The target was a CDI immunity protein domain-containing protein.

Target sequence: MELETVINHIFSYNFPTDEVLVRFANERHGFGGDDGCYGVTYPSDLDAYEREVEQQFIPEGSVEIYCSAYTDKDIIIPEKQYLAALKKYLESTGQYELAGRLKTPEADPSY

Starting minibinder sequence: DSSSSSSSKSSRSKKEKEEESEKESRFALRRGRLKKRIKKYKKLMIKALAAMKSGGGSYKEFLAIYRILFAIYMHYLIKYLAANQ

Folding the sequences together gives this model.
């Protein structure tokens, strides 16, 4: 199972919209769809119970990917890798303006 | 009626549609996470019950584990039910 394939499949649901995908990525917030069958979780999306009682952990600078079409397992990847995949997806679908709005580590030296 | 009319009507607005999509997608993430946790702890509770029934000797230990799992399960179930209101 290739990671890029899983991530592209999540984007292919077209929910949330591409504009919202970019805004959420720039704000470092996660998203979900299809009643939770897929999504991306940033560390800030975990609540205190998840972190402290259940001891869930997503490293800063990483995101957790989930897509039930491929697996019931959560996959943690570097945010840089997620953002590169999103930019590539937007460009491959002709969304060059949105791809340009995406804040990536290469475009933002303060990363 | 051309660009300004389309701006006001379809803009019910582009900003409002984006805000609704943002809320719905964040809600879907939260609901999906809660559902996954509920399912996980239900399966773990079933395994703990099976261990108690096997007569393998550690009944008290598995009962303590079951109680912990039940508390976590109930936490997520209550949050899930509250989120649907």
């Amino acid at each position: 199972m290739e990671l890029e394939t899983v991530i592209n499949h999540i984007f292919s649901y077209n929910f949330p919209t591409d504009e919202v995908l970019v805004r959420f990525a720039n704000e470092r917030h996660g998203f979900g769809g299809d009643d939770g069958c897929y999504g991306v979780t940033y560390p800030s999306d975990l609540d205190a119970y998840e972190r402290e009682v259940e001891q869930q952990f997503i490293p800063e600078g990483s995101v957790e990917i989930y897509c039930s079409a491929y697996t019931d397992k959560d996959i943690i990847i570097p945010e840089k890798q997620y953002l590169a995949a999103l930019k590539k997806y937007l460009e491959s679908t002709g969304q060059y303006e949105l791809a340009g709005r995406l804040k990536t580590p290469e475009a933002d030296p303060s990363y | 009626d051309s660009s300004s009319s389309s701006s006001s009507k379809s803009s019910r607005s582009k900003k409002e549609k984006e805000e609704e999509s943002e809320k719905e997608s964040r809600f879907a993430l939260r609901r999906g996470r809660l559902k996954k946790r509920i399912k996980k702890y239900k399966k773990l509770m079933i395994k703990a019950l099976a261990a108690m029934k096997s007569g393998g000797g550690s009944y008290k230990e598995f009962l303590a584990i079951y109680r912990i799992l039940f508390a976590i399960y109930m936490h997520y179930l209550i949050k899930y039910l509250a989120a649907n209101q």

All structures were computed models, and all binding outcomes were predictions drawn from them rather than measurements.

## Step 1: I72V

I72V shortened a side chain in the binder's second helix that only grazed target Y49. According to the prediction, it made the binder no better or worse at holding the target. Valine grazed the same ring, so the missing methyl group probably mattered little. The starting design remained the parent.

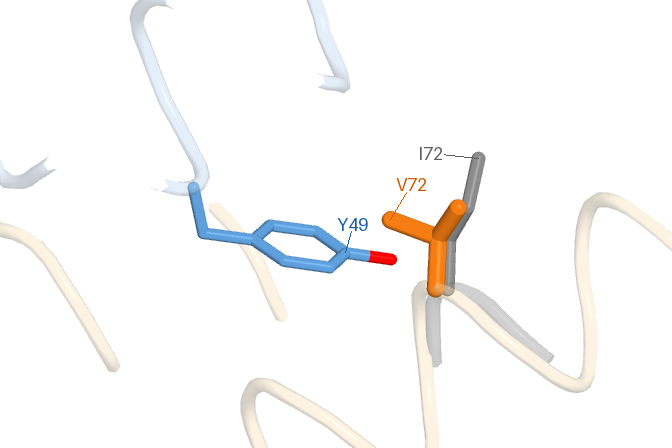
I72V beside target Y49, with the old side chain in gray, the new one in orange and the target in blue. Only one of the repeated predictions is pictured each time, with dashes for its possible hydrogen bonds; the description keeps to bonds found in a majority of the models.

## Step 2: S25T

In the binder's first helix, S25 lay against target F15 and P16 and hydrogen-bonded to the backbone of G32. Adding S25T was expected to make binding no different, and it was not kept. Threonine rested on target P16, V20, F24 and F31 but lost the bonding to G32, suggesting an even trade of polar for nonpolar contact.

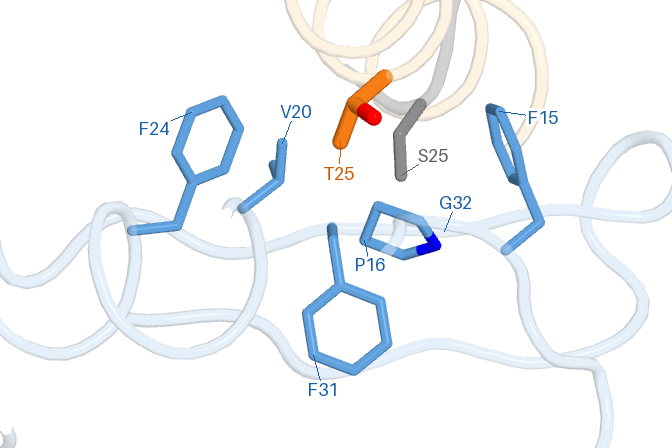
S25T among target F15, P16, V20, F24, F31 and G32.

## Step 3: R37Q

Binder R37, in the first helix, formed a salt bridge with target E54. Introduced into the parent, R37Q left predicted affinity about the same and was set aside. Glutamine hydrogen-bonded to E54, while binder R26 gained a salt bridge to target E27. These contacts may have offset the lost charge pair.

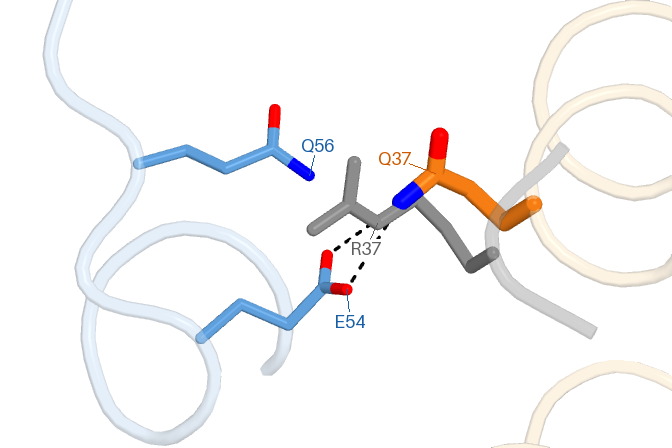
R37Q near target E54 and Q56.

## Step 4: K35M

K35M removed a first-helix lysine that was salt-bridged to target D35. The variant was predicted to bind the target better and became the parent. Methionine lay against D35, and binder R26 gained a salt bridge to target E27. The lysine's charge pair may have been worth little, as often happens when charged groups must shed water to meet.

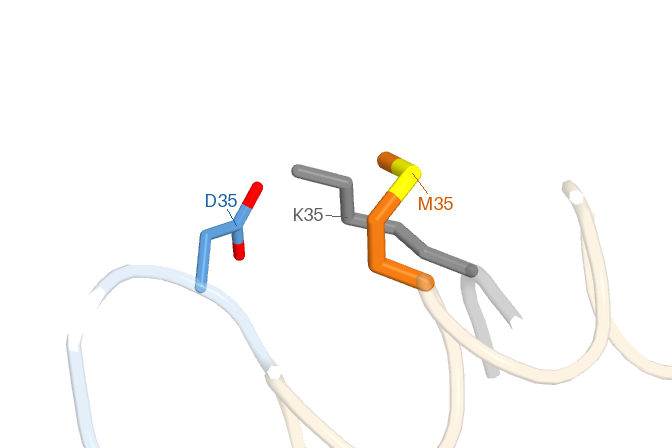
K35M beside target D35.

## Step 5: R37K

R37K kept the positive charge of the binder arginine that paired with target E54, but changed its shape. In the prediction, it greatly strengthened the interaction, and it joined K35M in the parent. Lysine lay along target E50 and E54, formed salt bridges with them and hydrogen-bonded to Q56. Its compact charged tip probably fitted this acidic site better than arginine's broad one or glutamine's neutral amide.

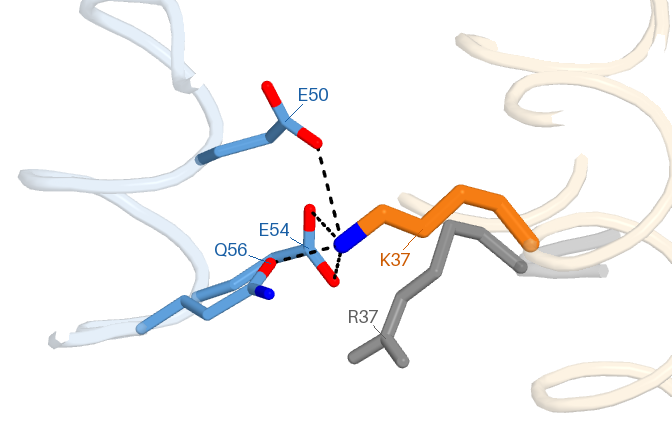
R37K with target E50, E54 and Q56.

## Step 6: S21D

Binder S21, in the first helix, made only glancing contact with target T17 and V20. S21D yielded a binder computed to be equivalent to the parent and was not retained. Aspartate was just as loosely engaged, so the position appeared too peripheral for the added charge to matter.

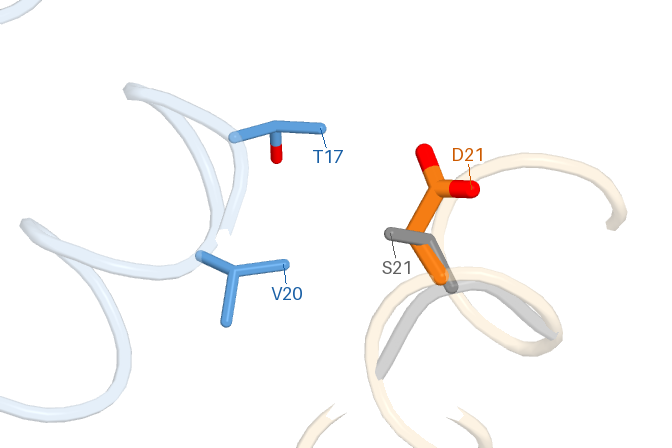
S21D near target T17 and V20.

## Step 7: E18D

E18D shortened a first-helix glutamate that sat near the like charge of target E19. The prediction was that it made the binder worse at holding the target, so it was dropped. Aspartate had no lasting target contact, and binder R33 lost a hydrogen bond to the backbone of target D45. Easing a repulsion would normally help, so the local contacts did not explain the result.

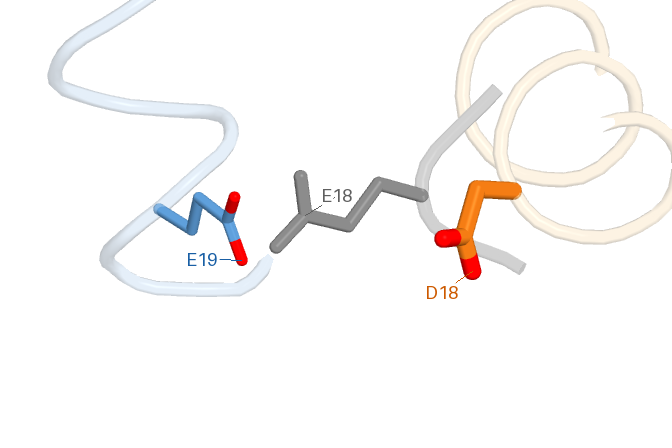
E18D near target E19.

## Step 8: R33E

In the first helix, binder R33 formed a salt bridge with target E50, leaned on D45 and hydrogen-bonded to its backbone. Adding R33E was expected to make binding much weaker, and the parent stood. Glutamate lost these contacts and merely brushed target T41. The neighboring target acids probably repelled it.

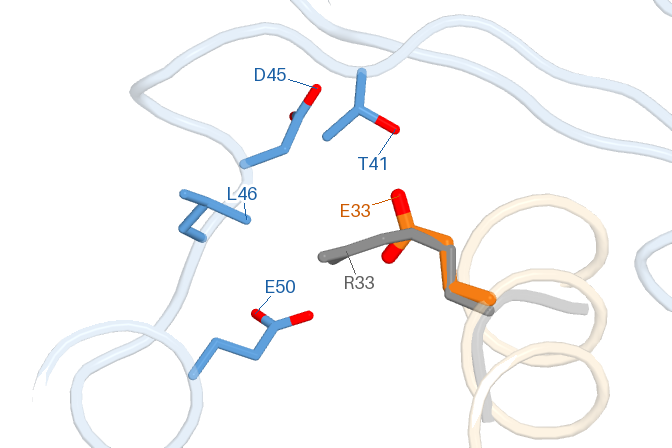
R33E among target T41, D45, L46 and E50.

## Step 9: M35A

M35A trimmed the binder methionine that had rested on target D35 since step 4. Predicted affinity was conserved, and the parent kept methionine. Alanine still touched D35, which suggested that the earlier gain owed more to removing lysine than to methionine's long side chain.

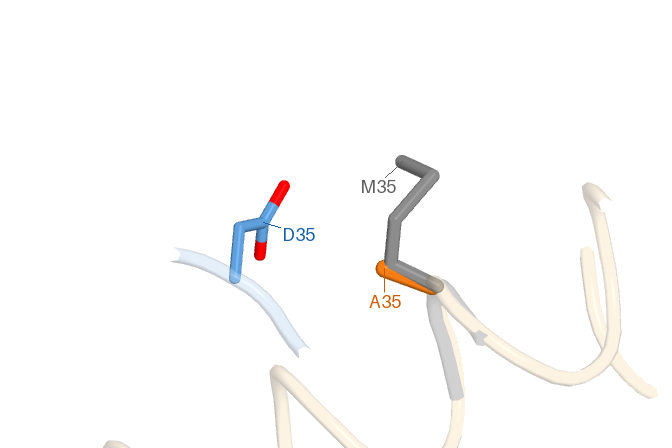
M35A beside target D35.

## Step 10: A28S

Binder A28, in the first helix, sat against target F15. The A28S variant was modelled as binding the target worse and was discarded. Serine kept that contact and hydrogen-bonded to the backbone of target G32, while binder S25 lost contact with target P16. The new bond may have come at the cost of the neighboring fit.

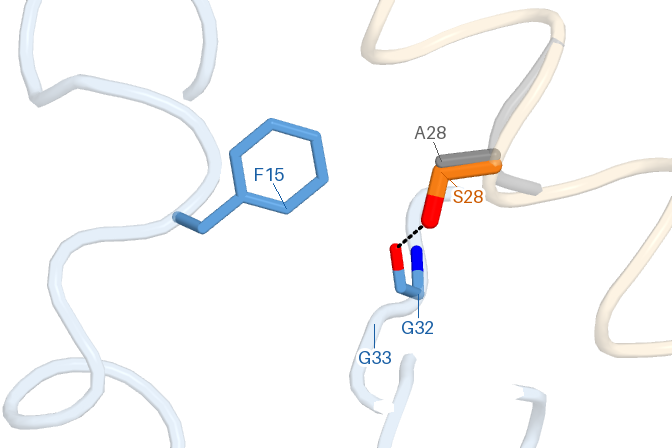
A28S with target F15, G32 and G33.

## Step 11: Y41N

Y41N replaced a first-helix tyrosine that both lay against target E54 and hydrogen-bonded to it. The mutation sharply weakened the predicted interaction and was rejected. The model gave no reliable placement, so no new contacts could be read. Asparagine plausibly lacked the reach and surface of the aromatic ring.

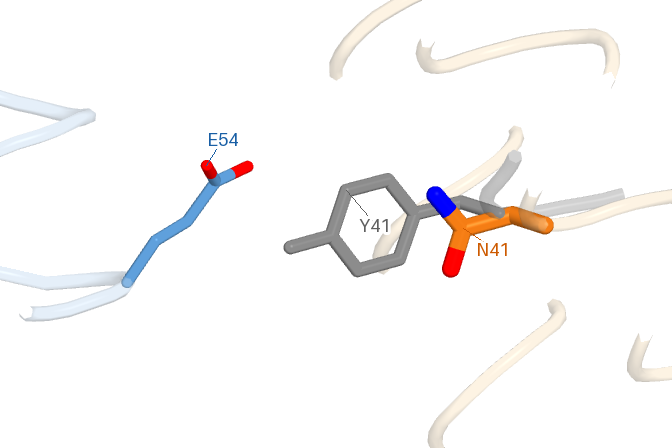
Y41N near target E54.

## Step 12: K36E

Binder K36, also in the first helix, rested on target Y66 and formed a salt bridge with D74. Applied to the parent, K36E yielded a far looser binder in the prediction and was not kept. Glamutate lost those contacts and only skimmed target G36. Reversing the charge probably turned attraction to D74 into repulsion.

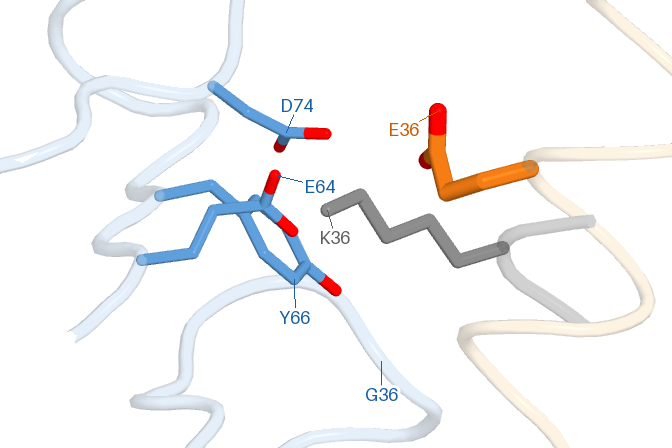
K36E among target G36, E64, Y66 and D74.

## Step 13: R26E

In the first helix, binder R26 lay against target F24 and H29, hydrogen-bonded to H29 and paired with E27. According to the prediction, R26E made the binder worse at holding the target, so arginine stayed. Glutamate found no stable partner, and binder E22 and S25 lost some packing. New contacts at binder L29 and M35 apparently could not make up for these losses.

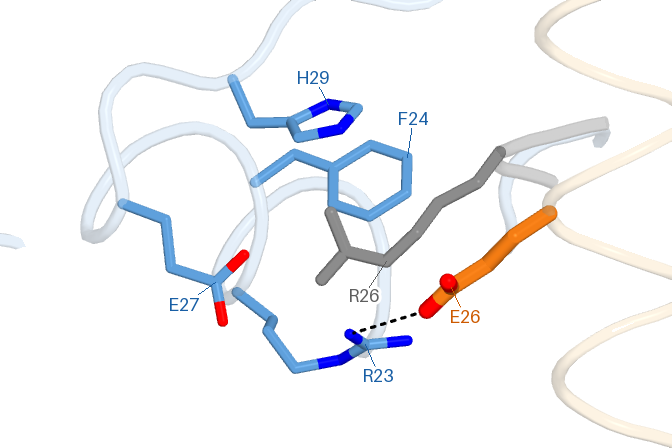
R26E with target R23, F24, E27 and H29.

## Step 14: L29F

Binder L29, in the first helix, nestled against target G30 and F31. Adding L29F was expected to make binding tighter, and the variant became the parent. Phenylalanine kept those contacts and also reached target H29 and D45, although binder R26 no longer lay against H29. The larger ring probably covered this surface more fully.

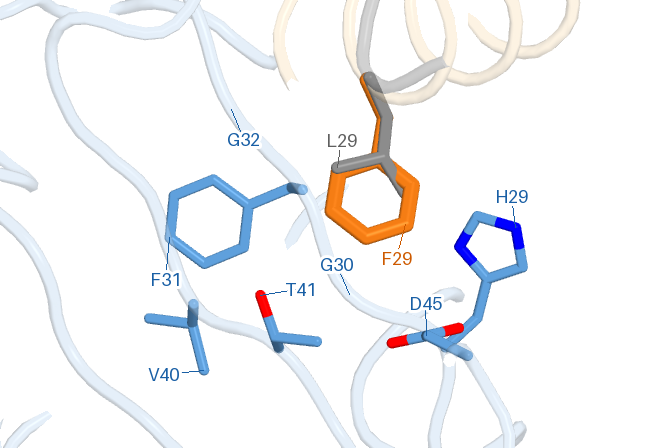
L29F among target H29, G30, F31, G32, V40, T41 and D45.

## Step 15: A28E

Binder A28 still touched target F15 in the new parent. A28E gave a computed affinity that was essentially unchanged, and it was not adopted. Glutamate contacted target F15 and G33 and hydrogen-bonded to the backbone of D35, but came near that residue's negative charge. Gain and repulsion may have cancelled, and polarity alone seemed not to explain the earlier serine result.

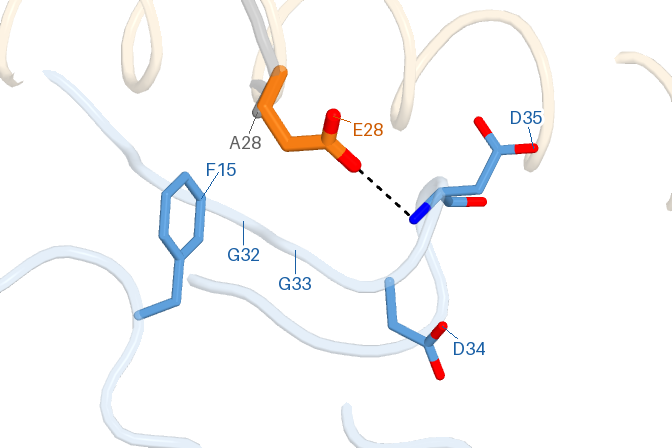
A28E with target F15, G32, G33, D34 and D35.

## Step 16: R33H

R33H replaced the binder arginine that remained salt-bridged to target E50. The variant was predicted to bind about as well as the parent, which was retained. Histidine lay against E50 and hydrogen-bonded to it. Together with R33E, this suggested that the site accepted a largely neutral hydrogen-bond donor but not an acid.

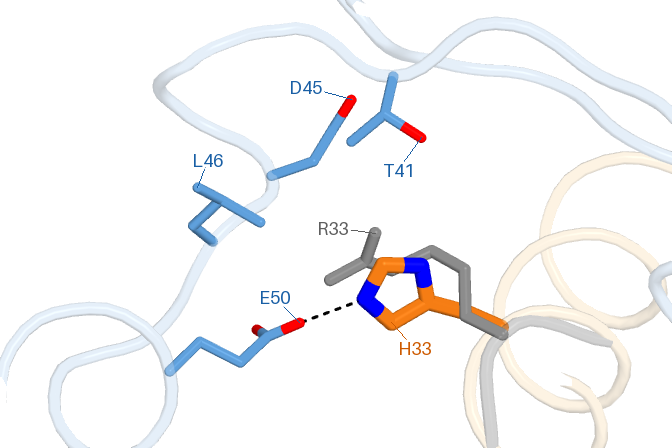
R33H among target T41, D45, L46 and E50.

## What the predictions favored

The best design was L29F+K35M+R37K, which had a confidently modelled interface and was predicted to bind far better than the starting design.

Final sequence: DSSSSSSSKSSRSKKEKEEESEKESRFAFRRGRLMKKIKKYKKLMIKALAAMKSGGGSYKEFLAIYRILFAIYMHYLIKYLAANQ

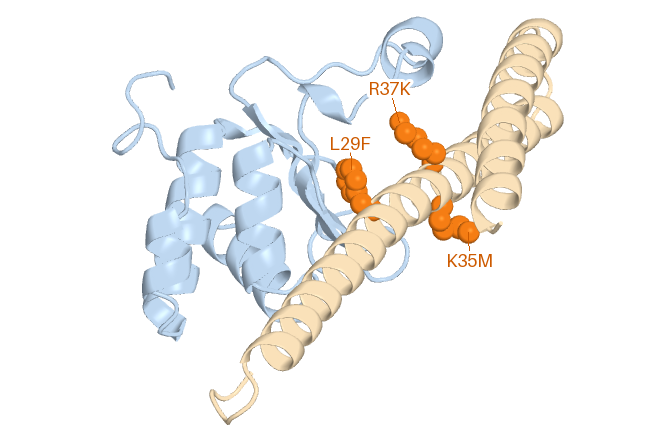
The final complex, with the target in pale blue, the binder in pale orange and the side chains of L29F+K35M+R37K as orange spheres.

The predictions favored a first helix that met the target's acids with positive charges and hydrogen-bond donors. Binder K37 suited target E50 and E54 better than arginine did. Binder K36 paired with target D74 and binder R26 with target E27, while arginine or histidine at binder position 33 served target E50. Aromatic side chains were preferred at binder position 29, over target G30 and F31, and at position 41, against target E54. Binder position 35 was the exception to the charge pattern, since methionine was favored over lysine and alanine did about as well as methionine.

The predictions disfavored glutamate at binder position 26 and especially at 33 and 36, along with Y41N and, less strongly, A28S and E18D. Acids were tolerated at binder positions 21 and 28, so an added negative charge appeared costly mainly where it displaced a salt bridge to the target.